A minibinder on a chemotaxis signal transduction protein

The binder covered a surface made of strands, an adjoining loop and a short stretch of helix on a chemotaxis signal transduction protein from Bacilli. Aromatic and aliphatic side chains lay there among glutamates and lysines. All structures and outcomes described here were computed, and none was verified by measurement.

The target sequence was: MSIEKAVVFLCGTEQYAVPVEQVVSIEKLERVTPIPHLPNYLLGFTRIRGELTPIIDFQTILYNRPTNTPTSKIIVLKTELINYGLVVADAKEIIDFEEGVLKQMGLVNYEKTKYFTAVANLEDRMISCIDPNILVHSLDGIREIIEYLHEMNQQENQTN

The helical, 83-residue binder began as: SEEEELEEELEEIARELRGIFPPVPAVVRDELPGYSEEEVERFFEEVKELLDPEKARRLDRVREKYMRYLRRLRRFVERRRSQ

The two are predicted to dock like this:
Amino acid sequence: MSIEKAVVFLCGTEQYAVPVEQVVSIEKLERVTPIPHLPNYLLGFTRIRGELTPIIDFQTILYNRPTNTPTSKIIVLKTELINYGLVVADAKEIIDFEEGVLKQMGLVNYEKTKYFTAVANLEDRMISCIDPNILVHSLDGIREIIEYLHEMNQQENQTN
Amino acid sequence: SEEEELEEELEEIARELRGIFPPVPAVVRDELPGYSEEEVERFFEEVKELLDPEKARRLDRVREKYMRYLRRLRRFVERRRSQ
């Protein structure tokens, strides 16, 4: 299924998009503390609209380099596996892709690109579209993060 | 050292690829070294089909650099195995 409406965001100067229907909110990045023994792309957990949410650094996923931008944003995404926050350099617009603009990528045989589903070549910009479900399913160590999240939620319920 | 030179060469290639098609550097670093040259060429052809003509020409030049890097990497690894 082609993306019709999408939130456009930046990693470095490069543009990416996620389906708007999967975006819960866009938040300002607050300081979070890394958790030892969990993967380096996990910045930590924070509470977003009452829900404890893992915060995942997109630049680390792509380039194995942590995001270091004071204006960073969190795109909070709902997916089949878990909800998570994706840290990006900026989230600057919502775009409505016209039919035929998106070219399906077909790079499904490569682990590091299978979550890129389509690319839009607009006059002087290239936007790479991401399926947030495929992205989170593809992450090494995601099961350990989910287990940690469940443990923290159980502890919080006991303190209410 | 030769290991350091190889890493620097790969980093330069990855930086060029980021300017052409940002998703590609991760595949080039982590996946393509395990593939045959034919499979690597197929990957670059698949990516090229997603690009406008100017970026496609830039990709071809970087592909040539990468193929030279990959052959050098493989010779380096082979020499270490025979020692």

In the starting model, binder residues 18 to 23 lay against the target's strands and its helical Tyr63, while the binder's second and third helices met the target loop around Tyr110. Each mutant was made from the best design so far, the incumbent, and compared with it.

Leucine in place of Glu31, in the binder's second helix, gave a predicted loss. The glutamate had rested against target residues Tyr110, Glu111 and Lys112 and hydrogen-bonded to the backbone of Glu111 and Lys112. The mutant could not be placed reliably on the target. A leucine side chain cannot accept hydrogen bonds from backbone amides, which was the likely cost.

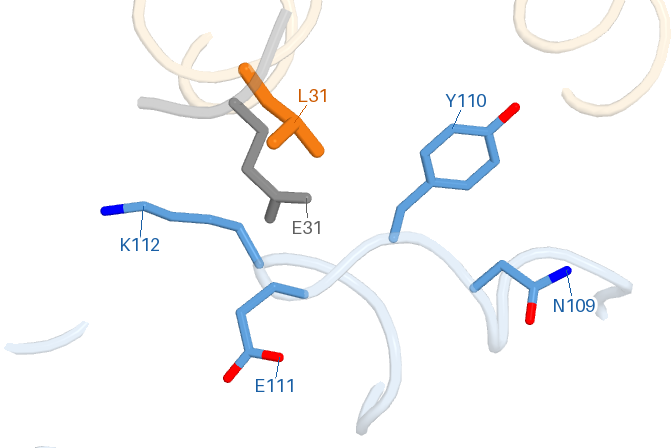
Leucine in place of Glu31 near target Tyr110, Glu111 and Lys112, with the old side chain gray, the new one orange and target residues blue. These views use one predicted model apiece and draw its polar contacts as dashes; the text counts only contacts that most of the models share.

Methionine in place of Phe43, in the third helix, was strongly disfavored by the calculation. The phenyl ring had lain against the target's Tyr110, and without it no dependable binding arrangement emerged. A flexible thioether chain was probably a poor substitute for a flat, rigid partner to the tyrosine ring.

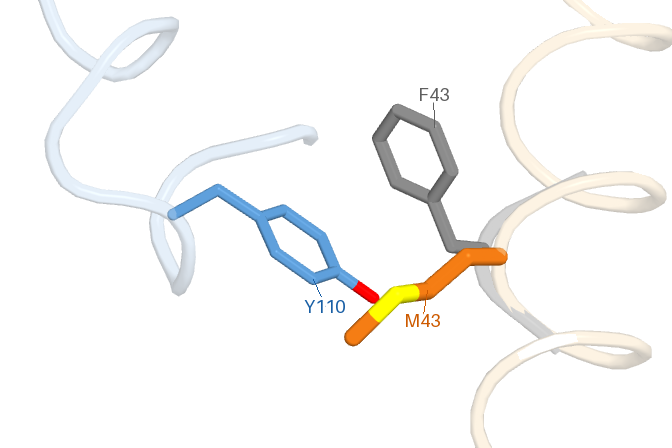
Methionine in place of Phe43, laid onto the earlier design's pose beside target Tyr110.

Arginine in place of Pro22, together with phenylalanine in place of Lys55, produced a large predicted loss. Pro22, early in the second helix, had touched target Glu14 and made a backbone hydrogen bond to target Tyr63. Lys55, in the fourth helix, had only grazed target Met126. The mutant's position was uncertain, and the loss could not be assigned to either edit.

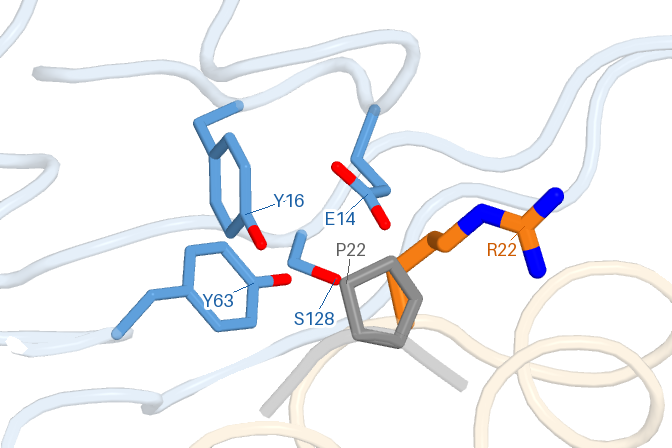
Arginine in place of Pro22, with target Glu14, Tyr16, Tyr63 and Ser128.

With tyrosine in place of both Ala26 and Glu31, the design was expected to be a weaker binder. Both second-helix residues had met the target's Lys112, and the new rings found no well-defined fit. Removing the glutamate's hydrogen bonds may again have mattered, although added bulk at position 26 could have contributed.

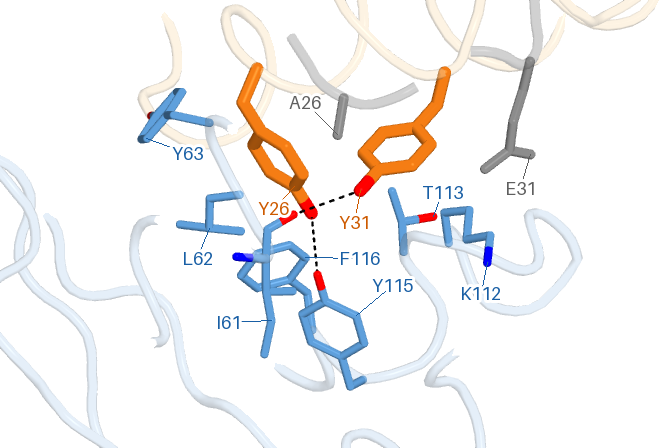
Tyrosines in place of Ala26 and Glu31, with target residues including Leu62, Tyr63, Lys112 and Phe116.

The calculation strongly disfavored lysine in place of both Arg18 and Ala26. Arg18, in the first helix, had formed a salt bridge with target Glu14 and leaned on target Tyr63, while Ala26 had sat against target Lys112. Lysine kept the charge at position 18 but introduced a possible repulsion at position 26. No trustworthy complex was available to show which mattered.

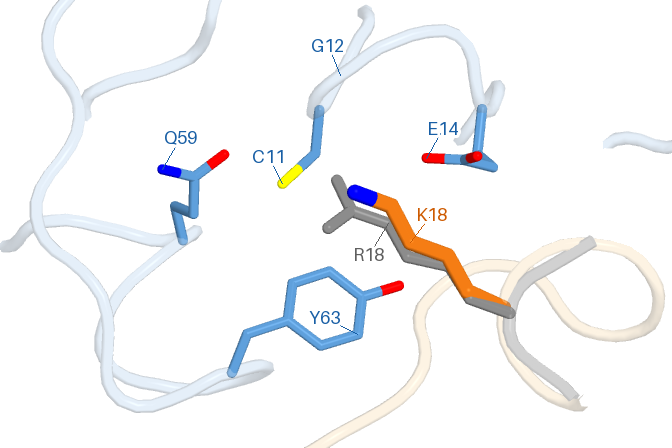
Lysine in place of Arg18, laid onto the earlier design's pose near target Glu14, Gln59 and Tyr63.

Glutamate in place of Val27, in the second helix, brought a large predicted loss. The valine had nestled among target residues Tyr110, Lys112 and Thr113. The mutant's contacts could not be established, but stripping water from a carboxylate in such close quarters plausibly cost more than the nearby lysine could repay.

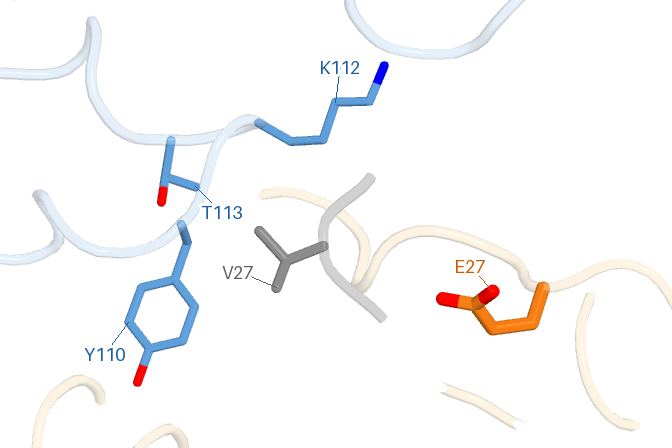
Glutamate in place of Val27, laid onto the earlier design's pose beside target Tyr110, Lys112 and Thr113.

A mutant with tyrosine in place of Leu50 and valine in place of Lys55 was expected to be a much weaker binder. Leu50, in the third helix, had contacted target Lys103, Met105 and Leu107, whereas Lys55 was peripheral. The model settled on no convincing complex. The tyrosine may have been too large, or the β-branched valine may have unsettled the fourth helix. The starting design remained the incumbent.

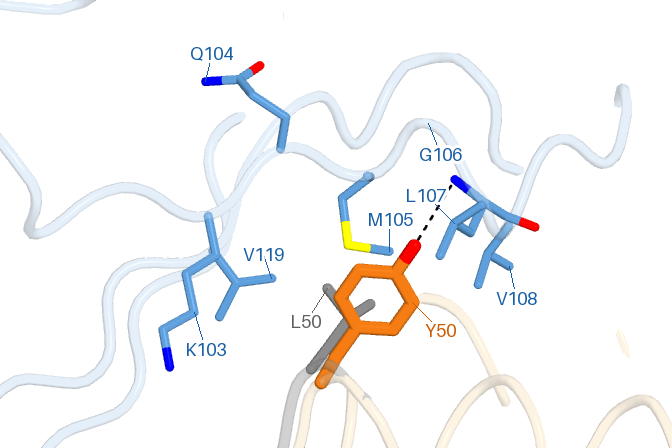
Tyrosine in place of Leu50, with target Lys103, Met105, Leu107 and Val119.

Isoleucine in place of Pro25 gave a predicted gain and was carried forward. Proline at this second-helix position had scarcely reached the target's Tyr63, but isoleucine packed against it. The added nonpolar contact, perhaps helped by a more regular helix, apparently outweighed the loss of the backbone hydrogen bond from binder Pro22 to the same tyrosine.

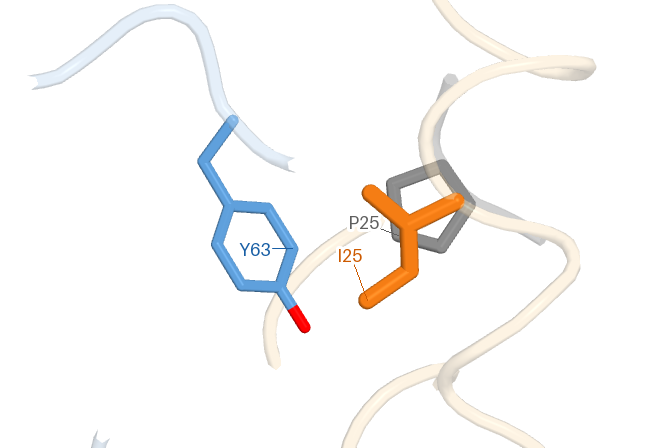
Isoleucine in place of Pro25, beside target Tyr63.

Asparagine in place of Pro23, in the same helix, was favored by the calculation, and this mutant became the incumbent. The proline had made nonpolar contact with target Met105 and Phe116. Asparagine kept Phe116, lay against target Tyr16 and hydrogen-bonded to the target's Tyr16 and Ser128. An amide can both donate and accept hydrogen bonds, which probably suited these hydroxyl-bearing strand residues. Elsewhere, binder Pro22 gained contact with target Tyr63, while binder Arg18 lost its salt bridge to target Glu14 and binder Phe21 drew away from target Val119.

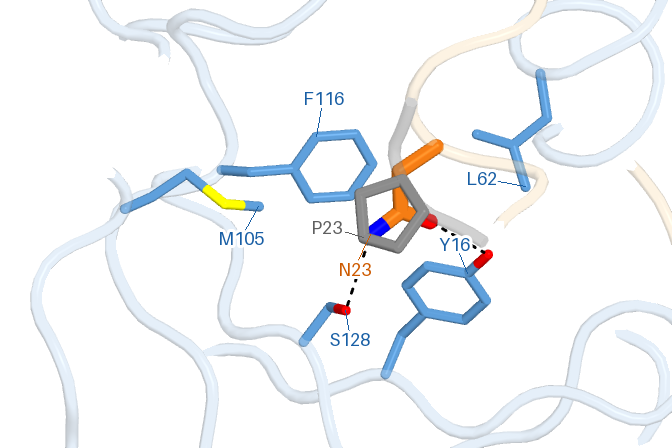
Asparagine in place of Pro23, with target Tyr16, Met105, Phe116 and Ser128.

Alanine in place of Val27 and valine in place of Leu50 together yielded a predicted gain, and both were kept. Ala27 gave up contact with target Tyr110 and only brushed target Lys112 and Thr113. Val50 retained target Met105, exchanged target Leu107 for Lys103 and Val119, and made a backbone hydrogen bond to target Asn121. Around them, the target's Tyr110 acquired packing from binder Leu32 and a backbone hydrogen bond from binder Glu39, and binder Phe43 reached target Leu107. The smaller side chains seemed to let the helices reseat on the loop, at the price of binder Asp30's salt bridge to target Lys112 and binder Glu46's hydrogen bond to target Tyr110.

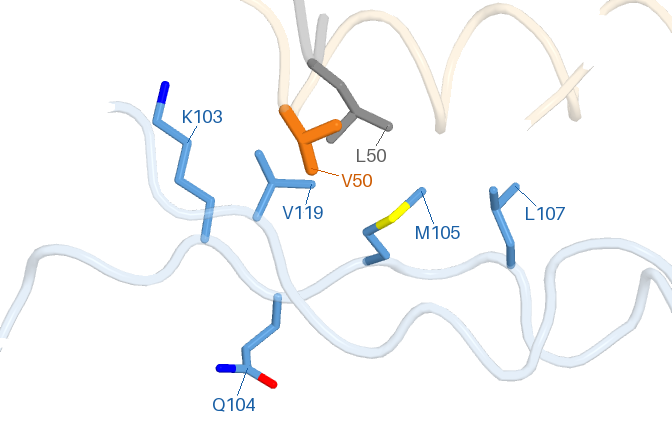
Valine in place of Leu50, with target Lys103, Met105, Leu107 and Val119.

Valine in place of Glu11, in the first helix, left the prediction essentially unchanged and was not retained. Neither side chain made lasting contact with the target. Binder Tyr35 gained a hydrogen bond to the backbone of target Asn109 while binder Ile25 slipped from target Tyr63, shifts that may have offset each other.

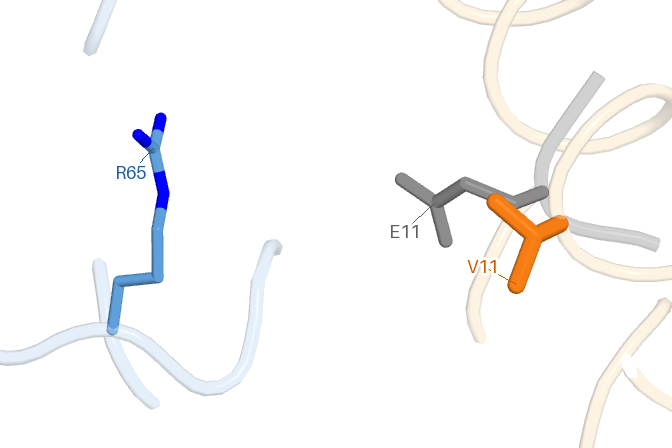
Valine in place of Glu11, with target Arg65.

Arginine in place of Pro22, combined with tyrosine in place of Phe43, was about neutral in the calculation, so the incumbent stood. Arg22 kept contact with target Tyr63 but not target Glu14, and binder Ile25 lost its hold on that tyrosine. Tyr43 preserved the phenylalanine's packing against target Leu107, Tyr110 and Thr113 and added a hydrogen bond to the threonine. Set beside the methionine mutant, this suggested that position 43 needed an aromatic ring. Arg22 was tolerated here, although both its companion edit and the background differed from its earlier appearance.

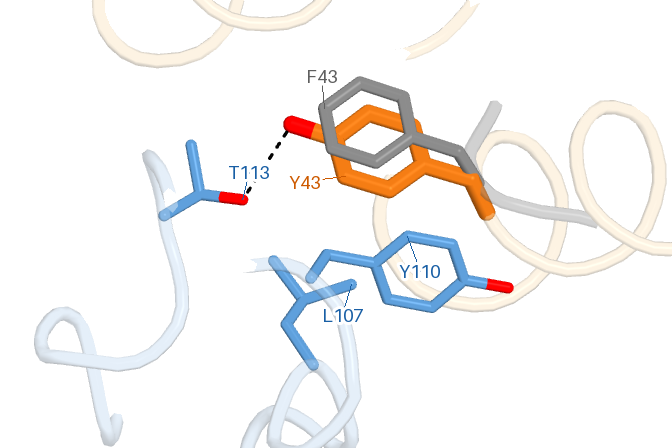
Tyrosine in place of Phe43, with target Leu107, Tyr110 and Thr113.

Glycine in place of Ala26 and serine in place of Asp30 caused a large predicted loss. The alanine's contact with target Lys112 dwindled to a graze, and position 30 remained marginal to that lysine. These small changes hardly explained the size of the effect. Glycine and serine are both poor helix formers, so the second helix may have been weakened.

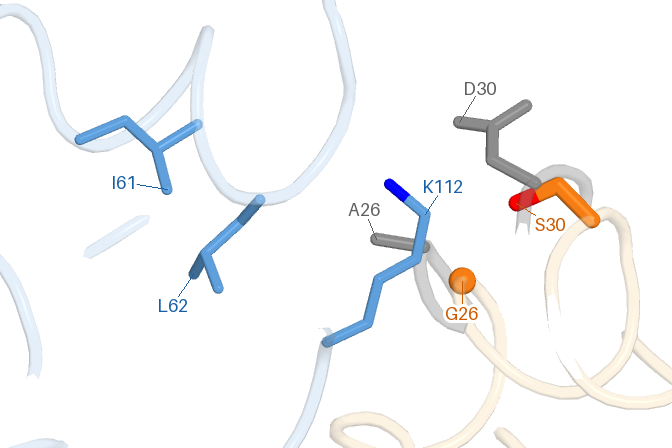
Glycine in place of Ala26 and serine in place of Asp30, with target Ile61, Leu62 and Lys112.

Histidine in place of Phe21 and phenylalanine in place of Tyr35, both in binder loops, were heavily disfavored by the calculation. His21 still met target Met105 and Met126, and Phe35 still met target Tyr110, which binder Glu46 now also touched. However, binder Asn23 lost its packing and hydrogen bond with target Tyr16, and binder Pro22 left target Tyr63. A polar imidazole against the methionines may have disturbed this neighboring segment, though the missing hydroxyl at position 35 could not be excluded.

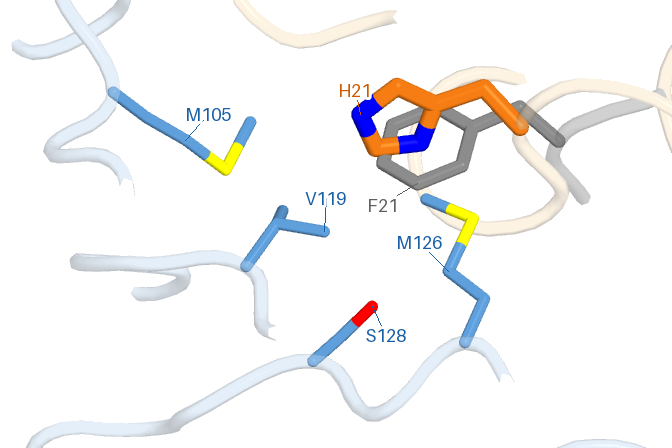
Histidine in place of Phe21, with target Met105, Val119, Met126 and Ser128.

With valine in place of Ala27, restoring the starting residue, the mutant was expected to be a weaker binder. Valine recovered its contacts with target Tyr110, Lys112 and Thr113, but binder Leu32 and Glu39 lost theirs with Tyr110, and binder Ile25 parted from target Tyr63. This reversal isolated a benefit of alanine in the presence of Val50. The small side chain probably left room for other residues to engage.

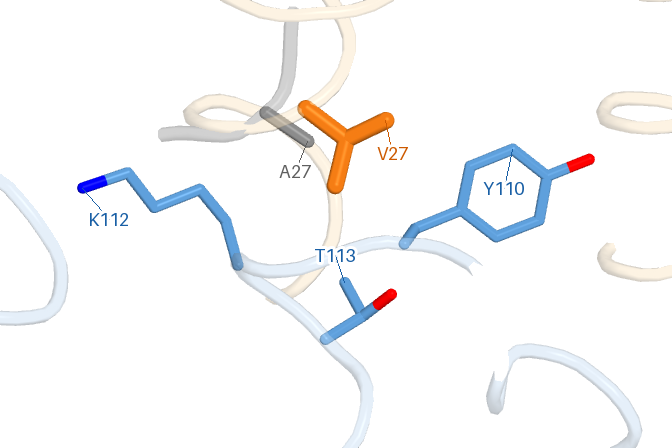
Valine in place of Ala27, with target Tyr110, Lys112 and Thr113.

Histidine in place of Arg18 and leucine in place of Val28 gave a predicted gain and a new incumbent. Arg18, having lost its salt bridge, had lain near the like charge of target Arg65. Histidine, which is mostly neutral, rested on target Tyr63 instead. Relief of repulsion and the ring contact offered a reasonable explanation. Position 28 made no persistent target contact with either side chain, but leucine may have steadied the second helix, so neither edit could take sole credit.

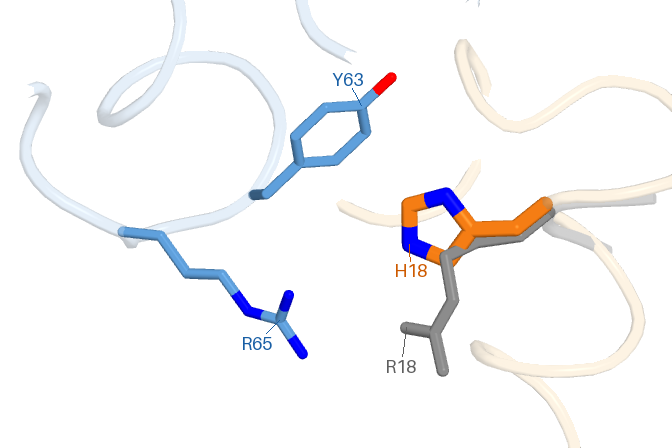
Histidine in place of Arg18, with target Tyr63 and Arg65.

That mutant was the best design overall, carrying His18, Asn23, Ile25, Ala27, Leu28 and Val50. Its interface was modelled with confidence, and it represented a large predicted gain over the start.

Its sequence was: SEEEELEEELEEIARELHGIFPNVIAALRDELPGYSEEEVERFFEEVKEVLDPEKARRLDRVREKYMRYLRRLRRFVERRRSQ

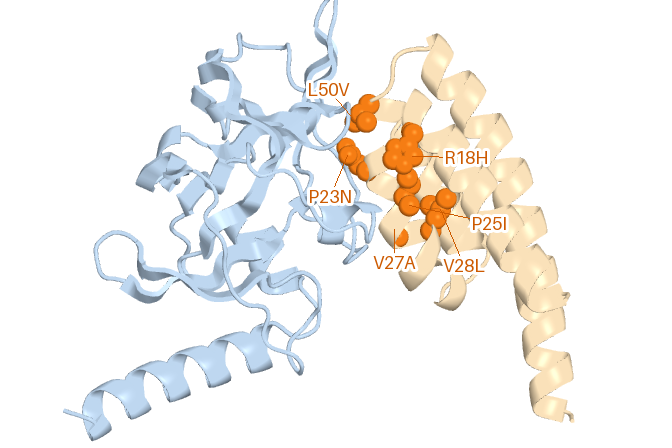
The whole final complex, with the target pale blue, the binder pale orange and side chains that differ from the start as orange spheres.

Taken together, the predictions favored a binder that surrounded the target's Tyr110 loop. It did so with an aromatic ring at position 43, packing from Leu32 and Tyr35, a glutamate at 31 to hydrogen-bond to the loop backbone, and a small alanine at 27. Binder Glu46 and Val47 covered target Leu107, while the nonpolar Phe21 and Val50 of the binder covered target Met105 and Val119. An amide at binder position 23 suited target Tyr16 and Ser128, and isoleucine at 25, accompanied by His18 and Pro22, suited target Tyr63. The predictions argued against glutamate or valine at 27, leucine at 31 and methionine at 43. On the less certain evidence of paired edits, they also discouraged histidine at 21, tyrosine at 50 and replacing the alanine at 26.